# Side-chain replacements in a minibinder against dTTP/UTP pyrophosphatase

The target is a dTTP/UTP pyrophosphatase from Flavobacteriales, or possibly one domain of it. The binder is an 85-residue miniprotein.

Target sequence: MTFENRLKPYKIILGSKSPRRKYLLEELGIKFEIRTVDCEELFPANLKPSDVAQYLAKLKAEAQRSNLQKNEILITADTVVDVDEMIMNKPADRNEAYDMLKKLSGRNHYVHTGICISSWEKQADFCETTKVTFHDLTDEEIYQYIDRCQPFDKAGSYGIQEWMGYAGMKKVDGDFFSVMGLPLQLLYRQLNRFIDGAE

Starting binder: MEYDYVLRVIDDNGDLRHRARDRFRSRARDPDELIREAADLAIRLARELGYDDVSAVAAAPDEDGRGVHLYFDLRDGFAVLFLRA

Co-folded model of the target and the binder:
């Protein structure tokens, strides 16, 4: 039976306002509703970056899981950028933005996207990690980008993955869609397993 | 070599705002050169739609090496470009 037909008994809920995640989930051919709840995104300091993405996806799920109906399946996600085993946060000012882009210029970093699938009865979570490389950036390119995007002036309106999107071309080694916000192939497989009832 | 391209522009609600399809001729000799040509194409197409400050966000060759896909952030959404031989 087709993936779409297997999902018909369920009401799929996307727990994200991300336009990229909405677009990507639609590309899987899934009908869904967007439903979010405010959640403080705090995590233990001792977690490695891939664990943080998975933890935050699960934290978002727990914030609304008790309100799920029997036929509802909630998908939550979180994306973190990992440079040298450190999570890269949104820069606070122009100098910090420059320092961050200078670190990324011509180097590899990792994008971890954590996913949590939740129903009334059960939950499954996982993380996809993708290597990304920036092209070498000149100081002029860095400043032009920072000044045009003004990522630090838009509190909460741009996530770290969106800020990284203004930083110039990245070469992706791995799951391109995970860098956009949802690892589509992995999500497809995990969602199928989830509705099969964990045989 | 000739490629088909598809550009999709998605708004801040995640809804399709614009779609363009056409052909693209490339003299690229390797995937990195093709990616740069695709980025230049995407920037030109976005500029025709009124986006002056477009930078390619991420690019990857297709798994079979016959194409490239990219996405870009825009001031009020994002765009995805698929380029395929």
């Amino acid at each position: 039976m087709t993936f779409e037909n297997r999902l018909k008994p369920y009401k799929i809920i996307l727990g994200s306002k991300s336009p990229r995640r909405k677009y990507l989930l639609e590309e899987l051919g899934i009908k869904f509703e967007i439903r979010t709840v405010d959640c403080e995104e705090l995590f233990p300091a001792n977690l490695k970056p891939s664990d943080v993405a998975q933890y935050l996806a699960k934290l978002k799920a727990e914030a609304q899981r008790s309100n799920l109906q029997k036929n509802e399946i909630l998908i939550t996600a979180d994306t973190v950028v990992d440079v040298d085993e450190m999570i890269m946060n949104k820069p606070a000012d122009r100098n910090e933005a420059y320092d961050m882009l200078k670190k990324l210029s011509g180097r590899n970093h990792y994008v971890h996207t954590g996913i949590c699938i939740s129903s009334w009865e059960k939950q499954a979570d996982f993380c996809e990690t993708t290597k990304v490389t920036f092209h070498d950036l000149t100081d002029e390119e860095i400043y032009q980008y920072i000044d045009r995007c003004q990522p630090f002036d838009k509190a909460g309106s741009y996530g770290i993955q969106e800020w990284m999107g203004y930083a110039g071309m990245k070469k992706v080694d791995g799951d391109f869609f995970s860098v956009m916000g949802l690892p589509l192939q992995l999500l497809y497989r995990q969602l199928n397993r989830f509705i099969d009832g964990a045989e | 070599m000739e490629y088909d391209y598809v550009l999709r522009v998605i708004d801040d609600n995640g809804d399709l705002r614009h779609r363009a399809r056409d052909r693209f001729r490339s003299r690229a000799r390797d995937p990195d050169e093709l990616i740069r040509e695709a980025a230049d194409l995407a920037i030109r197409l976005a500029r025709e739609l009124g986006y002056d400050d477009v930078s390619a966000v991420a690019a990857a060759p297709d798994e079979d090496g016959r194409g490239v896909h990219l996405y870009f952030d825009l001031r009020d959404g994002f765009a995805v470009l698929f380029l395929r031989a």

The site includes a helical stretch of the target bearing Pro19, Arg20, Lys22, Tyr23 and Glu27, a strand from Lys170 to Val172, and nearby Arg148, Met169, Phe176 and Met180. The binder meets it mainly with its strands.

All structures and binding effects described here are inferred by computation, and none is observed experimentally. In each round, a script makes replacements in the working design, the best variant up to that point.

## 1. A56F, V57N and F78R

Together, A56F, V57N and F78R are predicted to bind far worse, and no reliable complex emerges. In the starting binder, Ala56 rests against target Met169, Val57 against Gly165, and Phe78 against Pro19, Arg20, Tyr23 and Met180. Added bulk, a polar amide and a positive charge beside target Arg20 could each disturb these contacts. The starting design stays.

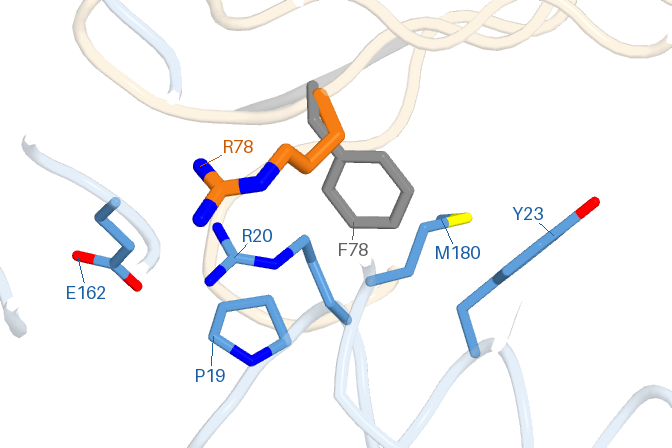
F78R is overlaid on the earlier pose near target Pro19, Arg20, Tyr23 and Met180, with the old side chain gray, the new one orange and target residues blue. Each close-up shows one of several predicted models, with close polar atoms joined by dashes; some don't hold up in repeat predictions, and the text doesn't count them.

## 2. S55A, L70I and Y71H

The variant with S55A, L70I and Y71H ranks far lower and is dropped. Originally, binder Ser55 lies against target Tyr145, Leu70 grazes Phe176, and Tyr71 covers Arg20, Phe176 and Met180. Histidine may suit that mixed charged and nonpolar patch poorly, but without a dependable model, no single replacement can be blamed.

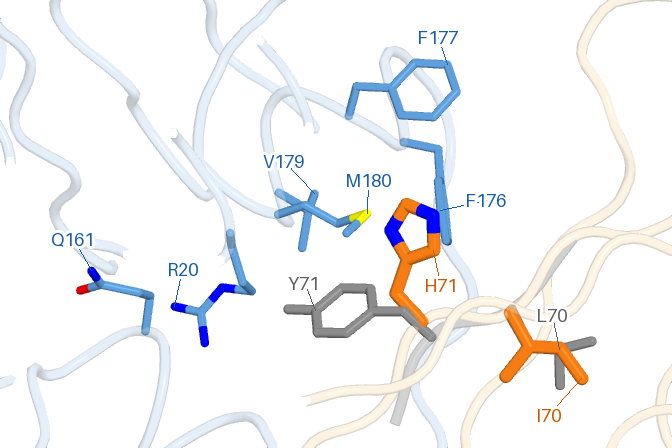
Y71H and L70I are overlaid on the earlier pose, with target Arg20, Phe176 and Met180.

## 3. L74N

L74N alone is computed to be strongly unfavorable and is discarded. Binder Leu74 sits in a loop without lasting target contact, so the contacts do not explain why the variant cannot be placed reliably. The leucine may support the binder's own fold.

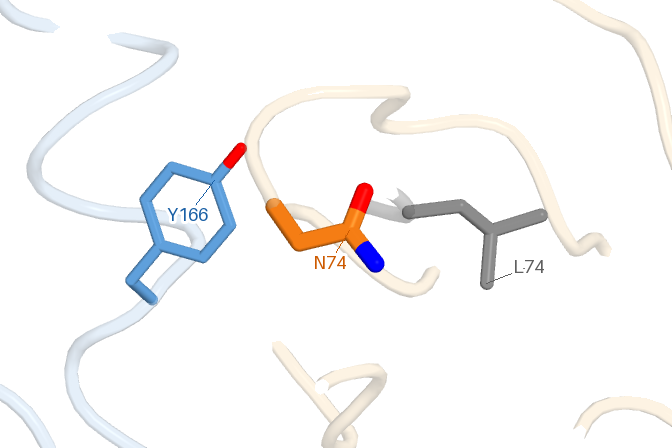
L74N is overlaid on the earlier pose beside target Tyr166.

## 4. R8V, D11W and D12M

R8V, D11W and D12M come out far behind in the prediction. Binder Arg8 makes a hydrogen bond to target Tyr23 and a salt bridge to Glu27, while Asp11 and Asp12 only brush Pro19. Valine can make neither bond, and the other replacements put large nonpolar groups where acids were. The variant yields no trustworthy complex and is set aside.

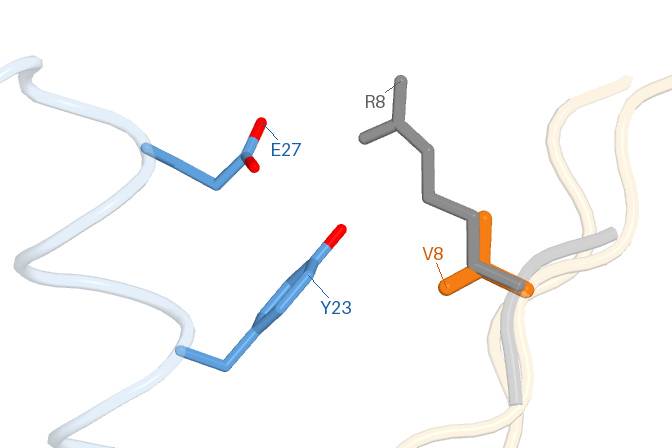
R8V is overlaid on the earlier pose with target Tyr23 and Glu27.

## 5. E63D

E63D leaves predicted binding essentially unchanged. Either acid in this binder loop makes only glancing contact with target Gln185, which probably explains why shortening the side chain matters little. The working design keeps Glu63.

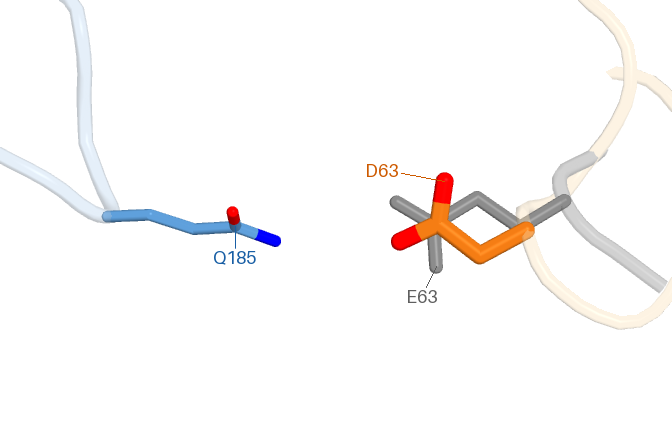
E63D is shown beside target Gln185.

## 6. R8H

R8H is predicted to bind better and becomes the working design. Binder His8 gives up the salt bridge to target Glu27, but keeps a hydrogen bond to Tyr23 and now also lies against that residue. A compact polar ring appears to suit the tyrosine, offering both interactions where the valine of round 4 could form no side-chain hydrogen bond.

Elsewhere, binder Ala60 gains contact with target Val172, Val80 with Met180, and Phe82 with Phe177, while Asp73 loses its salt bridge to Arg20. This broader nonpolar contact may contribute to the gain.

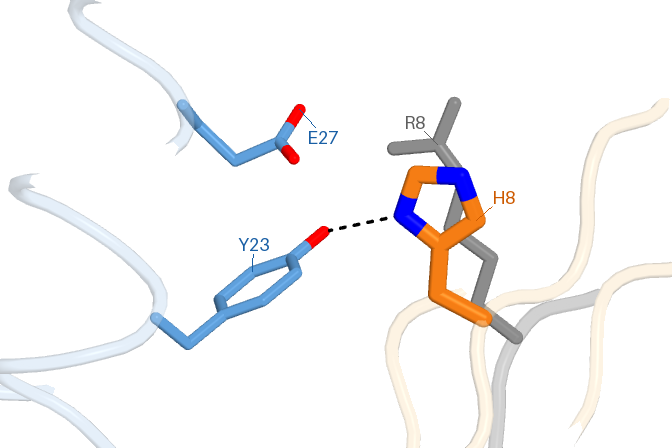
R8H is shown with target Tyr23 and Glu27.

## 7. I10F, D53N and A58E

The combination of I10F, D53N and A58E is expected to hurt greatly and is not kept. In the working design, binder Ile10 contacts target Tyr23, Asp53 pairs with Arg148, and Ala58 lies just within reach of Met169, Lys170, Phe176 and Val179. Asparagine removes the charge pairing, and glutamate may be too large and charged for its mostly nonpolar surroundings. No credible complex is available to test either explanation.

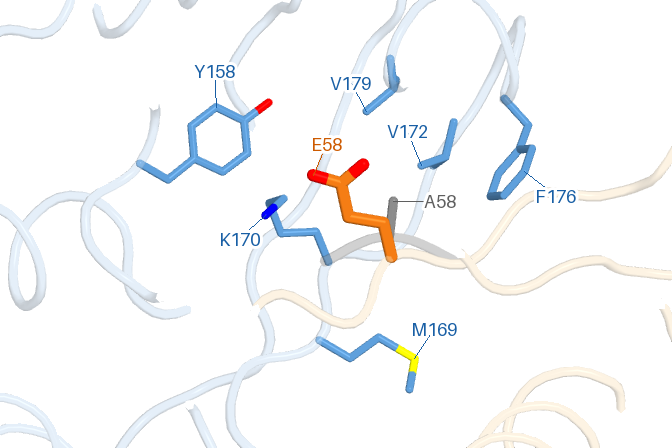
A58E is overlaid on the earlier pose among target Met169, Lys170, Val172, Phe176 and Val179.

## 8. D12T, A56Q and A60H

With D12T, A56Q and A60H, the design ranks far lower and is dropped. Binder Thr12 skims target Pro19 as the aspartate did, and Gln56 makes only light contacts, now with Gly165 and Tyr166. His60 retains the alanine's contacts with target Val172 and Phe176 and adds Met169.

However, the binder shifts. Its Asp73 regains the salt bridge to target Arg20, while its Phe78 and Val80 both lose Met180. The larger side chains at 56 and 60 may push the sheet out of place, at a cost the new contacts do not repay.

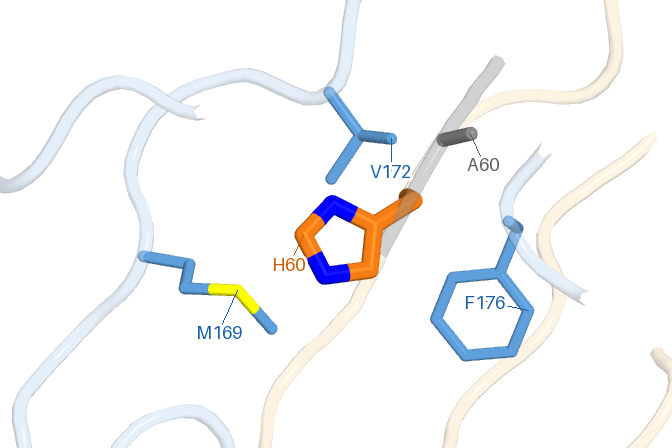
A60H is shown with target Met169, Val172 and Phe176.

## 9. H69Q

H69Q comes out ahead in the prediction and is carried forward. Binder residue 69 sits against target Phe176 both before and after, so the contacts offer no clear explanation. The flexible glutamine may simply fit beside the ring more easily.

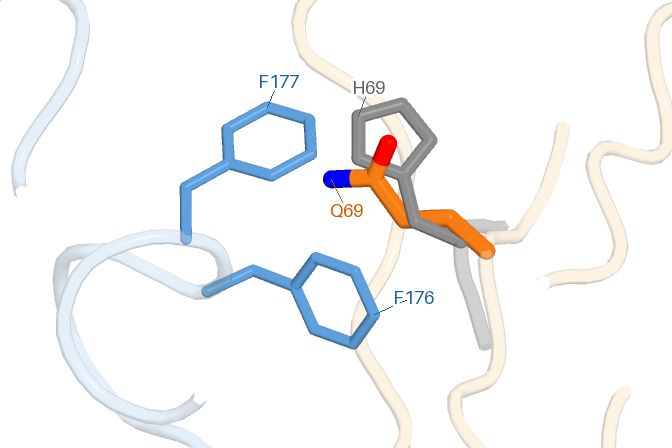
H69Q is shown beside target Phe176 and Phe177.

## 10. N13E, A20I and D52R

Taken together, N13E, A20I and D52R are computed to be favorable, and all enter the working design. Binder Glu13 preserves the backbone hydrogen bond that asparagine made to target Lys22. Binder positions 20 and 52 have no persistent target contact in either form. The gain may therefore be indirect, perhaps through isoleucine's preference for strands or a changed charge distribution, and cannot be assigned to one replacement.

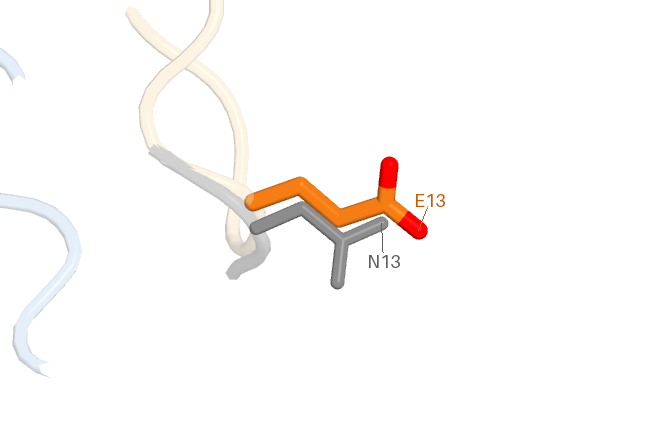
N13E is shown, with no target residue close enough to be drawn.

## 11. I10W, D73I and L74W

I10W, D73I and L74W together are predicted to bind much worse, leaving the working design as it is. Binder Ile10 adjoins target Tyr23, and Asp73 by now lies against target Tyr166 and forms a hydrogen bond with it. Isoleucine would lose the side-chain polarity at 73, while tryptophan could crowd position 10 or distort the loop at 74, which has no stable target contact. The variant's placement is too uncertain to distinguish these causes.

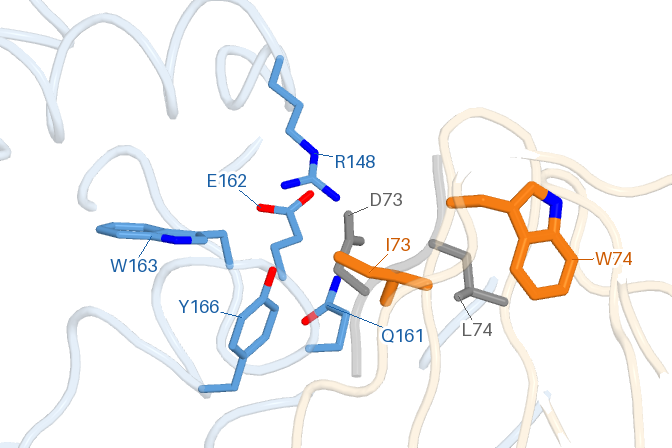
D73I and L74W are shown near target Arg148, Trp163 and Tyr166.

## 12. A58P, L74K and F78Y

A58P, L74K and F78Y fall far behind in the prediction, give no dependable complex and are discarded. Proline could disrupt the binder strand that pairs with target Lys170 and Val172. Tyrosine adds a hydroxyl where binder Phe78 meets target Pro19, Arg20, Tyr23 and Met180. Binder Leu74 is also replaced again, and round 3 suggests that losing it may be damaging in itself.

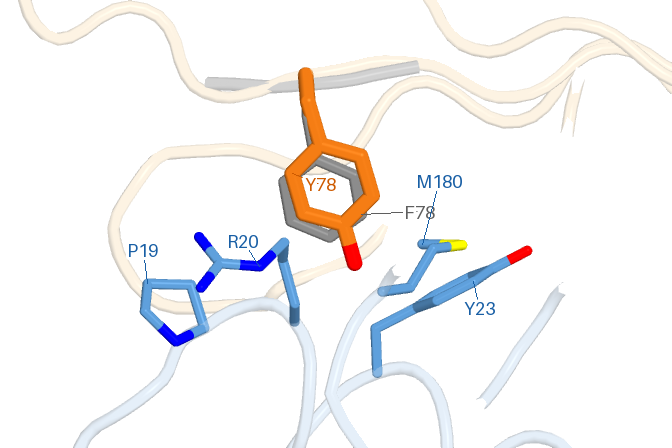
F78Y is overlaid on the earlier pose with target Pro19, Arg20, Tyr23 and Met180.

## 13. I10V

I10V ranks about level with the working design and is not adopted. Binder Val10 still reaches target Tyr23, so isoleucine's extra carbon seems dispensable.

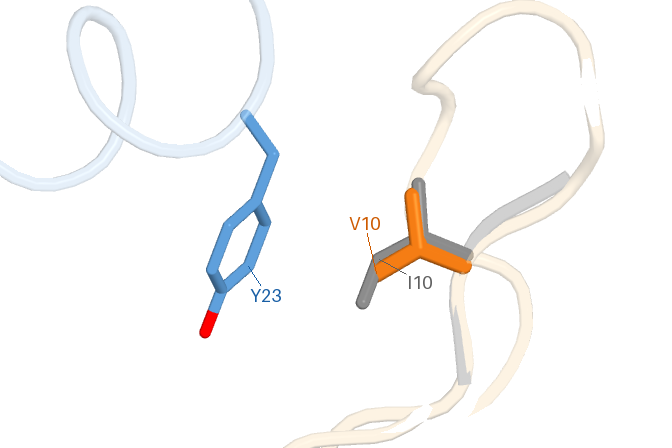
I10V is shown against target Tyr23.

## 14. I10V, S55I and Y71E

I10V, S55I and Y71E are jointly expected to help, and the variant becomes the working design. Binder Val10 keeps its contact with target Tyr23. At binder position 55, a hydrogen bond to target Arg148 gives way to isoleucine resting against that residue. Binder Glu71 turns the tyrosine's hydrogen bond to target Arg20 into a salt bridge and still contacts Phe176 and Met180.

Glutamate plausibly suits this patch because its carbon stem can meet the nonpolar residues while its tip pairs with arginine, a negative charge that the histidine of round 2 lacks. Since I10V alone is neutral, the gain probably comes from S55I, Y71E or both.

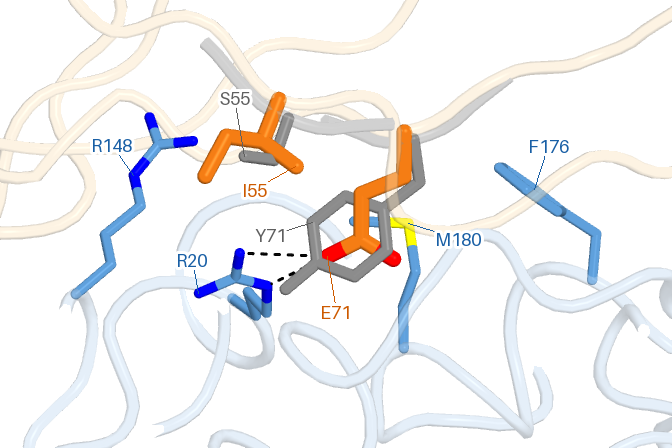
Y71E and S55I are shown with target Arg20, Arg148, Phe176 and Met180.

## 15. E13D, I35V and R75F

E13D, I35V and R75F are computed to be highly unfavorable and are not retained. In the working design, binder Glu13 has a backbone hydrogen bond to target Lys22, Ile35 contacts Met169, and Arg75 sits near the like-charged Arg148. Removing that repulsion might seem useful, yet no reliable complex results. Valine may fit the binder's helix or reach target Met169 less well, but the cause is unresolved.

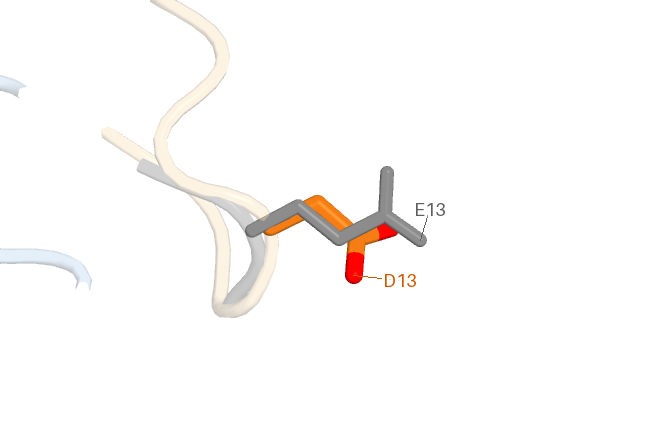
E13D is overlaid on the earlier pose, with no target residue close enough to be drawn.

## What the predictions favor

The best design overall comes from round 14 and carries R8H, I10V, N13E, A20I, D52R, S55I, H69Q and Y71E. It ranks far above the start, and its interface is modelled with confidence.

Final binder: MEYDYVLHVVDDEGDLRHRIRDRFRSRARDPDELIREAADLAIRLARELGYRDVIAVAAAPDEDGRGVQLEFDLRDGFAVLFLRA

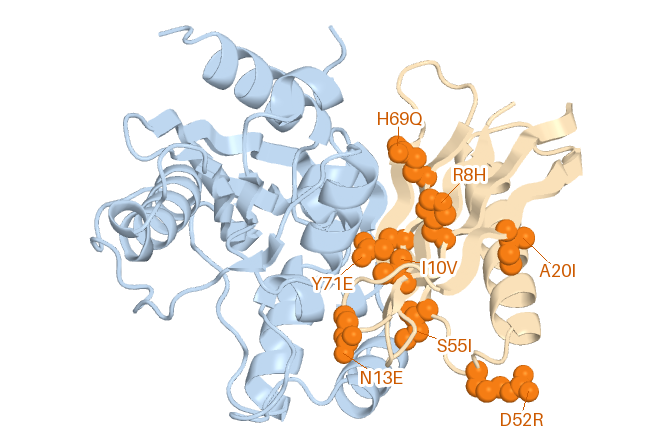
The final complex shows the target in pale blue, the binder in pale orange and the side chains that differ from the start as orange spheres.

The modelled interface centres on backbone pairing of binder Val57 and Ala59 with the target strand at Lys170 and Val172. Around it, binder Phe78, Val80 and Phe82 cover a largely nonpolar surface running from target Pro19 and Tyr23 to Phe176, Phe177 and Met180, while binder Ile35 and Ala56 meet Met169. At the edges, binder Asp15 and Asp32 pair with target Lys22 and Lys171.

The predictions favor histidine at binder position 8 and a modest branched side chain at 10, both against target Tyr23, and glutamine at 69 against Phe176. With less certainty, they favor glutamate at 71 facing target Arg20 together with isoleucine at 55 against Arg148.

They argue for keeping binder Leu74, despite its lack of steady target contact. They also caution against enlarging the alanines at 56, 58 and 60, placing large aromatics at 10 or making 78 more polar, although each of these warnings rests on replacements made in combination.